Fitting a minibinder to a BlaI/MecI/CopY family transcriptional regulator

The chemical problem at this site is that charged and nonpolar groups sit close together. Our target, a bacterial BlaI/MecI/CopY family transcriptional regulator, presents phenylalanines and threonines among lysine, arginine and glutamate side chains, with a proline-rich loop alongside. A binder has to cover the nonpolar surface without stripping water from charges that it leaves unpaired.

Target sequence: MEQLTKREEEVMNKFWEKGEATVKEIIATYPEPRPSRTAISTFVKFLVDKGFLGHKPAGNNGFIYYPLIEREEYCGNNLKNVVQRYFNNSIRGVISTLVRDRKMSDDEVQELINQVIEGNHQE

Starting minibinder, 79 residues: MTIEEYVKKLVESGKDPEGLEIAALKYADDMLASGDVERYLRELKDLAENSKSKYVRLFATPAYEELKYSYLREKRKNQ

The predicted pose of the binder on its target:
Amino acid sequence: MEQLTKREEEVMNKFWEKGEATVKEIIATYPEPRPSRTAISTFVKFLVDKGFLGHKPAGNNGFIYYPLIEREEYCGNNLKNVVQRYFNNSIRGVISTLVRDRKMSDDEVQELINQVIEGNHQE
Amino acid sequence: MTIEEYVKKLVESGKDPEGLEIAALKYADDMLASGDVERYLRELKDLAENSKSKYVRLFATPAYEELKYSYLREKRKNQ
């Protein structure tokens, strides 16, 4: 699966949230200041070329674009690559790094673990 | 190299209008990393509005718009 640039991910996230959209509709999802039509059109073209978006005619006004790769699939692949590359697939290593970086106490770690376990049982 | 000279080189290398727009976005990224963004914004705006070359305007308009967007977005994040 091809890696997206920061701007490509930004635009792809808009499509994952909206589903089908034209370039005009994607621009309308941005708060001010908004990116230009040229920039969004260019990044959409790159996303189509990389196989992340499909397209179909929108009558007189160009194309409607839609995701071909789901957000969960893309994000899961990125997370797997980070864990594999930087942690040798060690989940303990990932957790230890995050606990240290956030300076969590033993009690805070235990509480977080309890919440994760409870969340899993409630599904 | 001036912006006009750069655009001339792009056209001579065979870039079509779409290729000029792509190059404009990359140029804006490069200028955002510079220490002189507001000077480039003024220069790009002047070329987009006043250049007699349609290719220069085709490049300068999207470059200006992208640099302006990125600069304002970066300022907002720093506040």

All the structures and binding effects here are inferred by computation, and none has been measured.

In the starting model, binder helix 2 lies against the target helix running through Thr38, Thr42, Lys45 and Phe46. Binder helix 4 meets target Arg7, Glu10 and the loop from Glu32 to Ser36. Every swap is in the binder, and each variant is made from, and compared with, the best design so far.

1. I22Y/R76M appears to improve predicted binding. On helix 2, binder Ile22 rests against target Phe46. Tyrosine keeps that contact, adds packing against target Glu8 and Thr42, and hydrogen bonds to Glu8 and Lys50, so a ring with a polar tip seems well suited to this mixed surface. On helix 4, Met76 trades the arginine's hydrogen bond to the backbone of target Glu32 for contact with Pro33. Binder Lys26 also reaches target Thr5, while packing at target Thr38 and Ser36 loosens. Neither swap can be credited alone, and both carry forward.

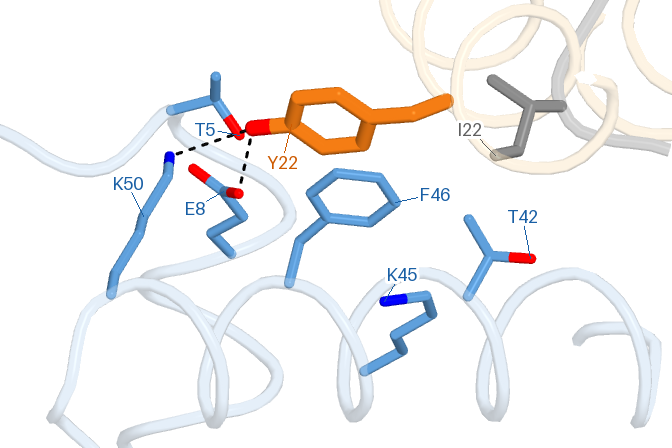
I22Y with target Glu8, Thr42, Phe46 and Lys50, showing the old side chain in gray, the new one in orange and target residues in blue. Each close-up shows one of several predicted models, with close polar atoms joined by dashes; only those that persist from model to model count as bonds in the text.

2. A note on S70D/R73H: it greatly weakens predicted affinity. On binder helix 4, Ser70 only grazes target Arg7, while Arg73 sits near that same arginine and forms a salt bridge with target Glu10. The variant has no reliable bound structure. Histidine is shorter and mostly neutral, so losing the bridge is a plausible cause, though the new aspartate may contribute. Both are dropped.

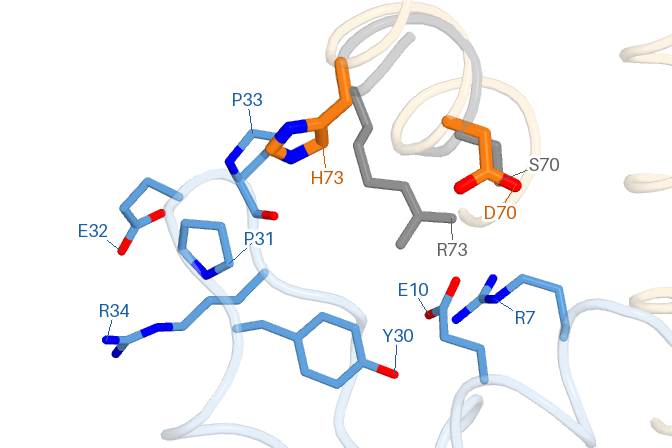
S70D/R73H laid onto the earlier design's pose, near target Arg7, Glu10 and Tyr30 through Arg34.

3. Looking at E18R, the predicted call is sharply reduced binding. Binder Glu18, on helix 2, lies against target Lys45 and pairs with its charge. Arginine finds no lasting contact, presumably because it puts one positive group beside another. Binder Tyr22 also loses its hydrogen bonds and its packing against target Glu8, so the disturbance spreads along the helix. Glu18 stays.

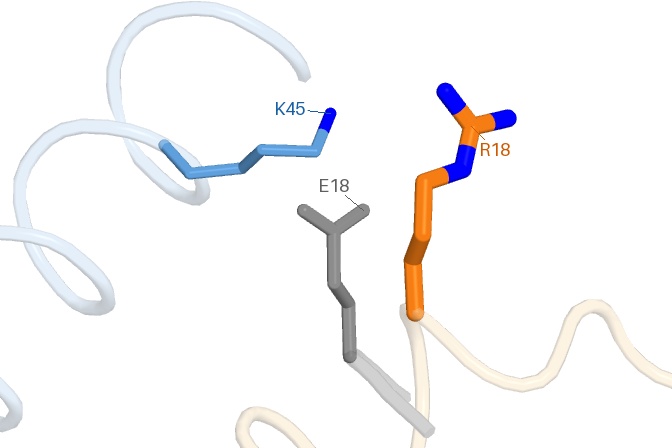
E18R beside target Lys45.

4. For binding to the target, E66D/R73I is predicted to be very harmful. Binder Glu66 and Arg73 give helix 4 its salt bridges, to target Arg7 and Glu10 respectively. Aspartate keeps the charge with less reach, and isoleucine has no charge to offer. Both bridges may suffer, but the variant's placement is too uncertain to tell. Neither swap is kept.

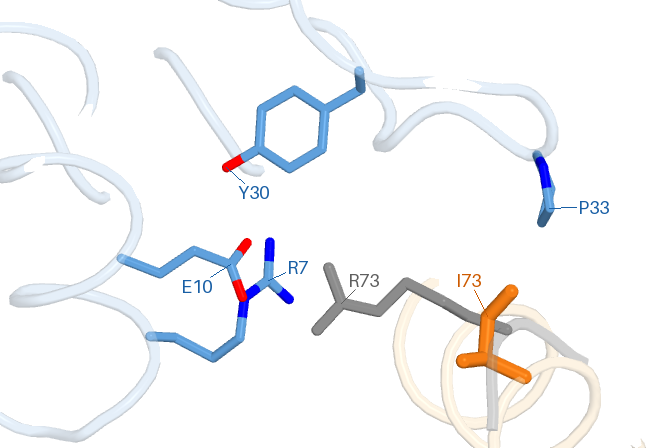
R73I overlaid on the earlier pose, with target Arg7, Glu10, Tyr30 and Pro33.

5. My comment on D29Y/E66W: it seems to hurt modelled binding badly. Binder Asp29, on helix 2, skims target Arg7, the charge partner of binder Glu66. No dependable complex emerges once both are aromatic. The likely trouble is that bulky rings replace the negative charge around that arginine, and the pair is set aside.

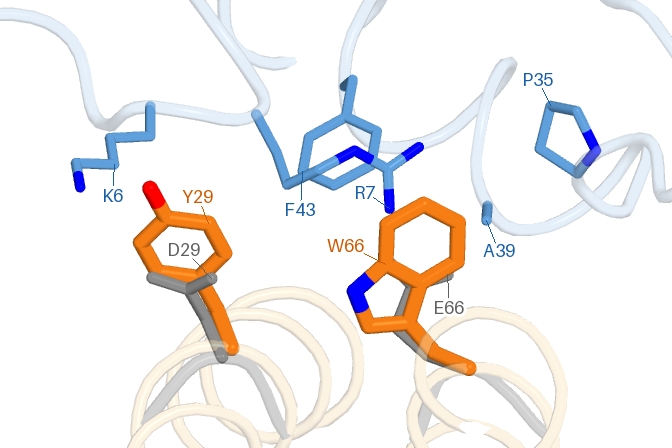
D29Y/E66W placed on the earlier pose, among target Lys6, Arg7, Pro35, Ala39 and Phe43.

6. E21M appears to strengthen computed binding. This helix 2 position makes only glancing contact with target Thr38 and Thr42 before and after, and binder Lys26 loses its contact with target Thr5, so the contacts don't explain the gain. Possibly a neutral side chain is easier to shield from water here than a carboxylate. Met21 carries forward.

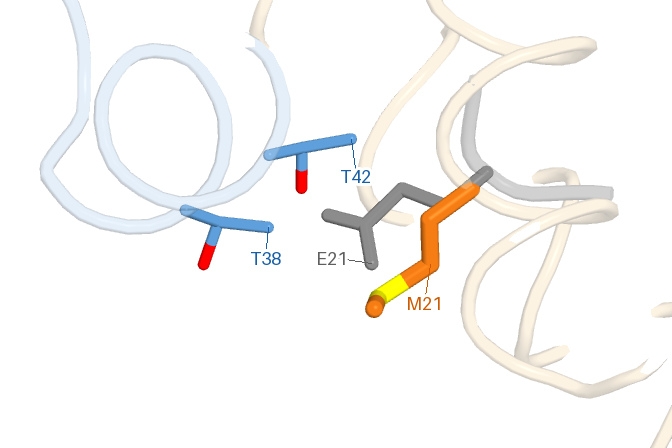
E21M near target Thr38 and Thr42.

7. As for M21L/R73Y, it weakens predicted affinity by a wide margin, leaving no trustworthy pose. Leucine is a conservative swap at a position with little target contact, whereas tyrosine removes the charge that binder Arg73 offers target Glu10. That makes R73Y the likelier culprit, although this variant doesn't separate them. Both are discarded.

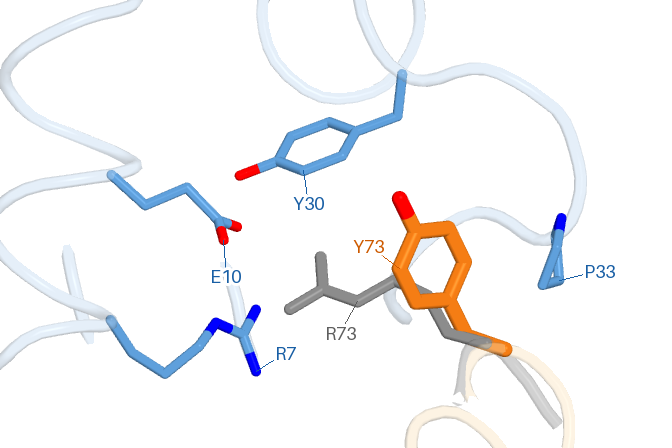
R73Y superimposed on the earlier pose, with target Arg7, Glu10, Tyr30 and Pro33.

8. With E65K/E66T, the predicted call is much poorer binding. On binder helix 4, Glu65 just brushes target Ser36 and Glu66 pairs with target Arg7. The new contacts can't be read with confidence, but removing both acids and adding a lysine probably makes this stretch a poor neighbor for that arginine. Both glutamates stay.

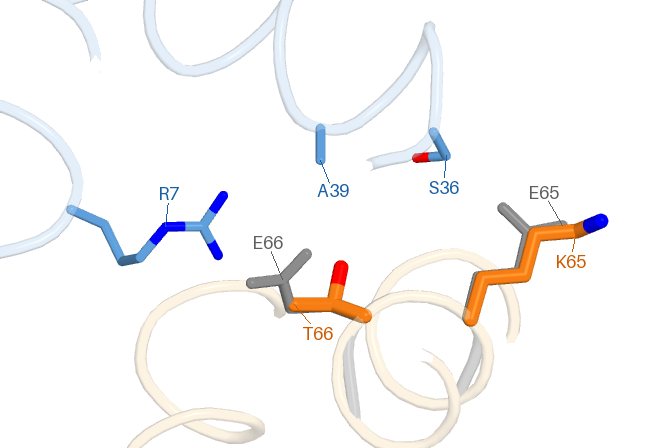
E65K/E66T laid onto the earlier pose, near target Arg7, Ser36 and Ala39.

9. For target binding, E18K is computed to be highly damaging. It reverses the charge that binder Glu18 presents to target Lys45, and the binder no longer has a well-defined placement. Lysine and arginine both fare badly here, which points to charge more than to a particular shape. The swap is dropped.

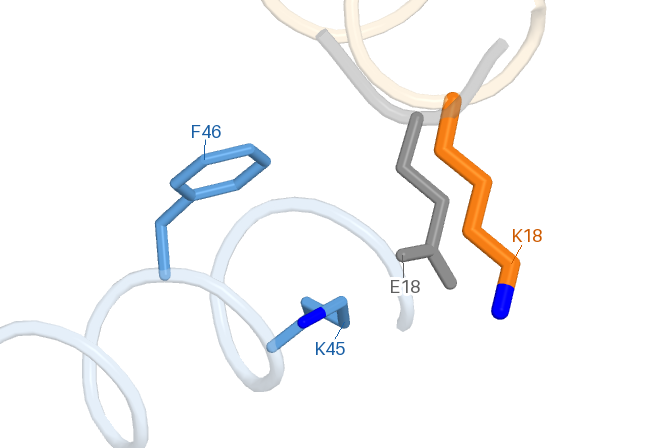
E18K with target Lys45 and Phe46.

10. On E18D/M21V, my comment is that it seems to help predicted binding. Binder Asp18 keeps the packing and salt bridge with target Lys45 and also meets Phe46. Binder Val21 settles against target Thr42, which methionine hardly reaches. Shorter side chains may let helix 2 fit more snugly, though the share due to each swap is unknown. Both join the best design so far.

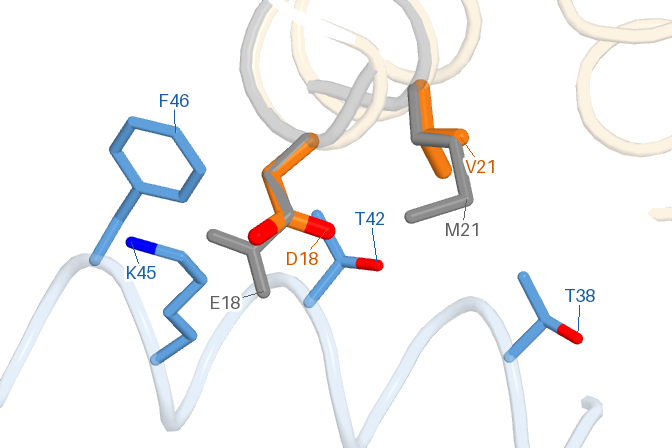
E18D/M21V facing target Thr38, Thr42, Lys45 and Phe46.

11. Y22E/P62A appears to impair modelled binding severely, and no convincing complex results. Binder Tyr22 covers target Thr42 and Phe46 while hydrogen bonding to Glu8 and Lys50. Glutamate would give up the ring and could repel target Glu8. Binder Pro62, on helix 4, scarcely meets target Thr38, but replacing a proline can affect the backbone as well. Neither swap is retained.

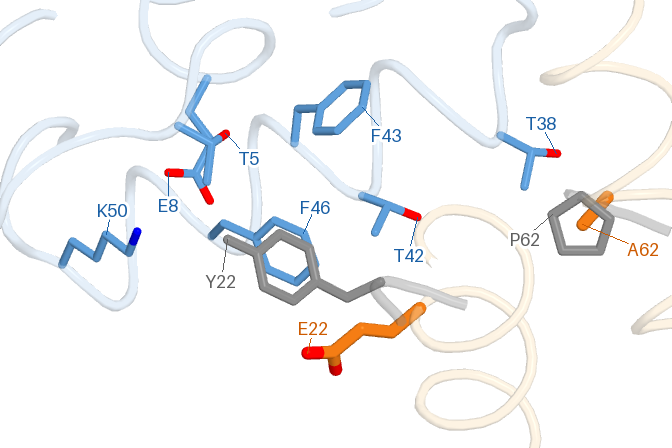
Y22E/P62A with target Glu8, Thr38, Thr42, Phe46 and Lys50.

12. A note on L72I: it leaves predicted affinity about as it is. Either side chain at this helix 4 position sits against target Pro33, suggesting that this nonpolar contact tolerates a change in branching. With no clear gain, Leu72 stays.

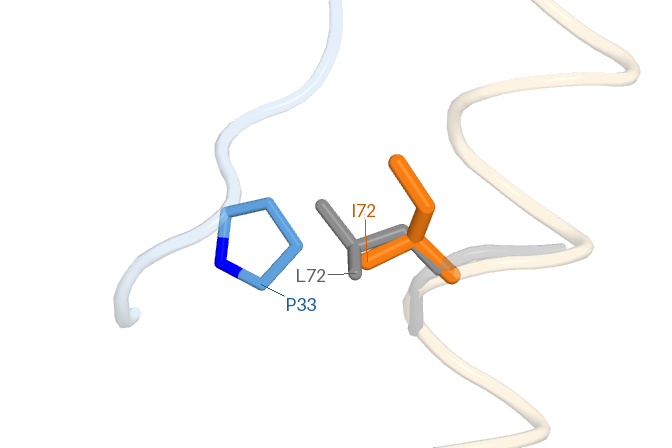
L72I beside target Pro33.

13. Looking at E66V, the prediction is a steep drop in binding, with the bound arrangement left uncertain. Valine cannot replace the salt bridge from binder Glu66 to target Arg7. Because this swap comes alone, it shows that the position matters in its own right and supports the reading of variants 4, 5 and 8. Glu66 is kept.

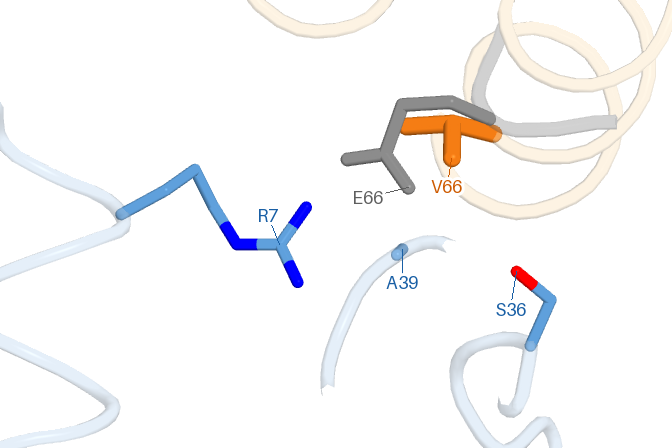
E66V overlaid on the earlier pose, with target Arg7, Ser36 and Ala39.

14. For binding to the target, D18V is expected to be very harmful. Binder Val18 still lies against target Lys45 and Phe46, as aspartate does, but the salt bridge is gone. With the packing partners unchanged, this is the clearest sign that the negative charge is what counts here, consistent with the arginine and lysine results. Asp18 remains.

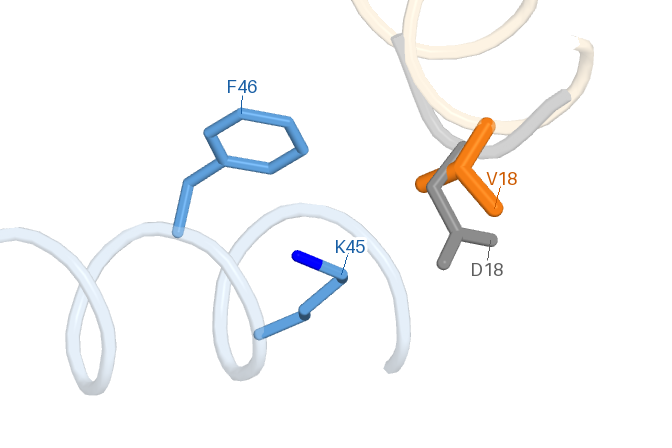
D18V next to target Lys45 and Phe46.

15. My comment on D29S/M76L: it seems to hurt computed binding a great deal. Binder Asp29 has only marginal contact with target Arg7, and binder Met76 rests on target Pro33. Weaker attraction to the arginine or a poorer fit to the proline could be responsible, but without a credible pose the contacts don't settle it. Both swaps are left out.

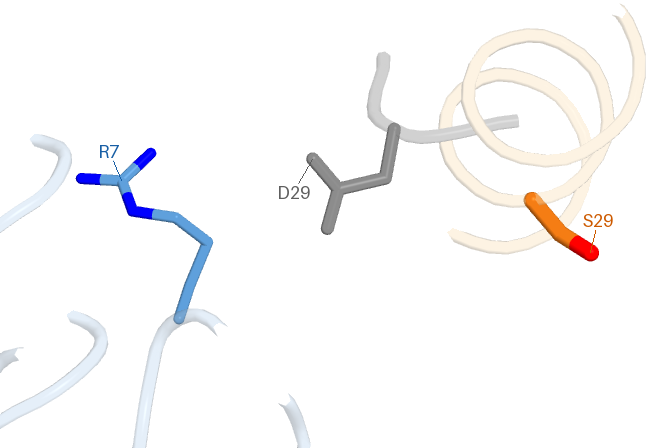
D29S placed on the earlier pose, near target Arg7.

16. L25F/L72M appears to impair predicted binding heavily. Binder Leu25, on helix 2, nestles against target Ala39, Thr42 and Phe43, and phenylalanine extends this to Phe46. Met72 keeps leucine's contact with target Pro33. Binder Tyr22, Glu66 and Tyr69 also gain packing, against target Lys50, Phe43 and Arg7 respectively. However, binder Asp18 leaves target Phe46, Val21 leaves target Thr42, and Tyr22 loses its hydrogen bond to target Glu8. The larger ring may displace its neighbors, so added contacts needn't mean a better fit. Both leucines stay.

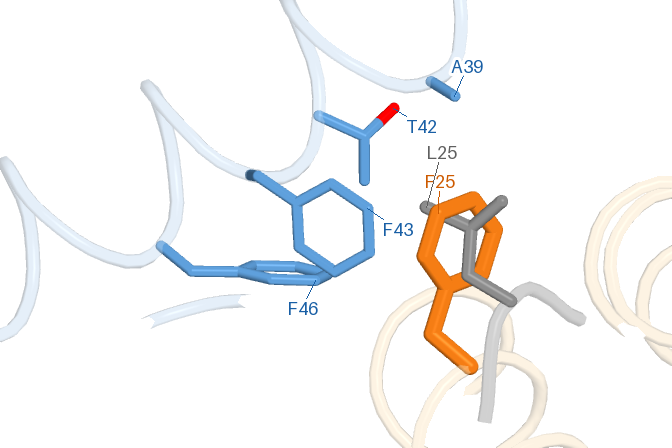
L25F among target Ala39, Thr42, Phe43 and Phe46.

17. With E65L, the predicted call is greatly reduced binding, and the binder can't be placed reliably. The slight contact between binder Glu65 and target Ser36 doesn't account for so large an effect. Overall charge or the cost of an exposed leucine might be involved. The glutamate is retained.

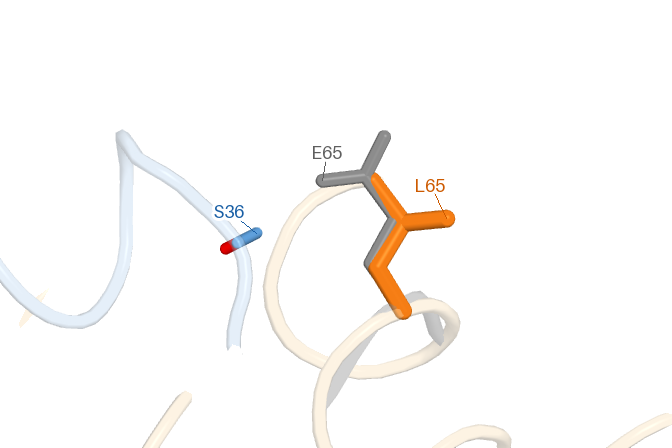
E65L superimposed on the earlier pose, beside target Ser36.

18. For target binding, Y22I/P62Q is modelled as strongly detrimental. Restoring the starting isoleucine removes the hydroxyl that binder Tyr22 offers target Glu8 and Lys50. However, the pose is unresolved and binder Pro62, near target Thr38, changes too, as in variant 11, so the loss can't be pinned on the tyrosine alone. Neither swap carries forward.

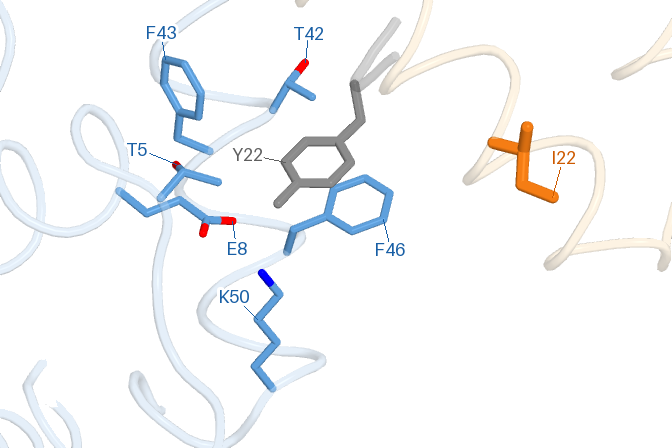
Y22I laid onto the earlier pose, with target Glu8, Thr42, Phe46 and Lys50.

19. As for R73K, it weakens predicted affinity. Binder Lys73 keeps the salt bridge to target Glu10 and avoids arginine's close approach to target Arg7, but binder Leu72 comes away from target Pro33. Arginine's longer reach and broader charged group may hold helix 4 in a better position. Arg73 stays.

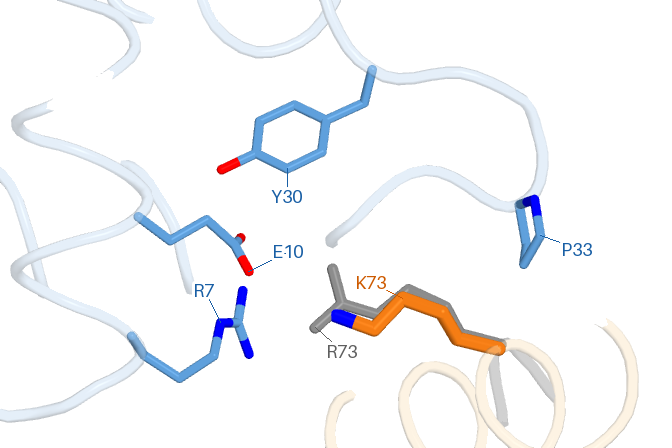
R73K with target Arg7, Glu10, Tyr30 and Pro33.

The best design overall is variant 10, which carries E18D/E21V/I22Y/R76M relative to the start. It is predicted to bind far better than the starting design, and its interface is modelled with confidence.

Final sequence: MTIEEYVKKLVESGKDPDGLVYAALKYADDMLASGDVERYLRELKDLAENSKSKYVRLFATPAYEELKYSYLREKMKNQ

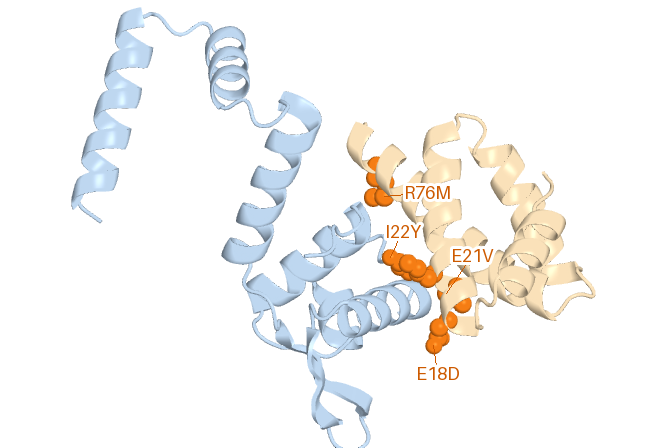
The whole final complex, with the target in pale blue, the binder in pale orange and side chains that differ from the start as orange spheres.

On binder helix 2, the predictions favor an acid at position 18 for target Lys45, a compact nonpolar residue at 21 against target Thr42, and leucine at 25 over target Ala39, Thr42 and Phe43. Tyrosine at 22 covers target Phe46 while hydrogen bonding to Glu8 and Lys50. The case for the acid is strongest, since the preferences for Val21, Tyr22 and Leu25 come from paired swaps.

On binder helix 4, they favor glutamate at 66 for target Arg7 and arginine, ahead of lysine, at 73 for target Glu10. Binder Tyr69, never varied, lies along the target loop from Pro33 to Pro35, while leucine or isoleucine at 72 and methionine at 76 cover that loop's Pro33.

The predictions argue against neutralizing or reversing the salt-bridging charges and, more tentatively, against extra bulk at binder position 25. They also warn against treating lightly engaged residues such as binder Glu65 as free to change. What they favor for this target is matched charges around closely fitted nonpolar contacts.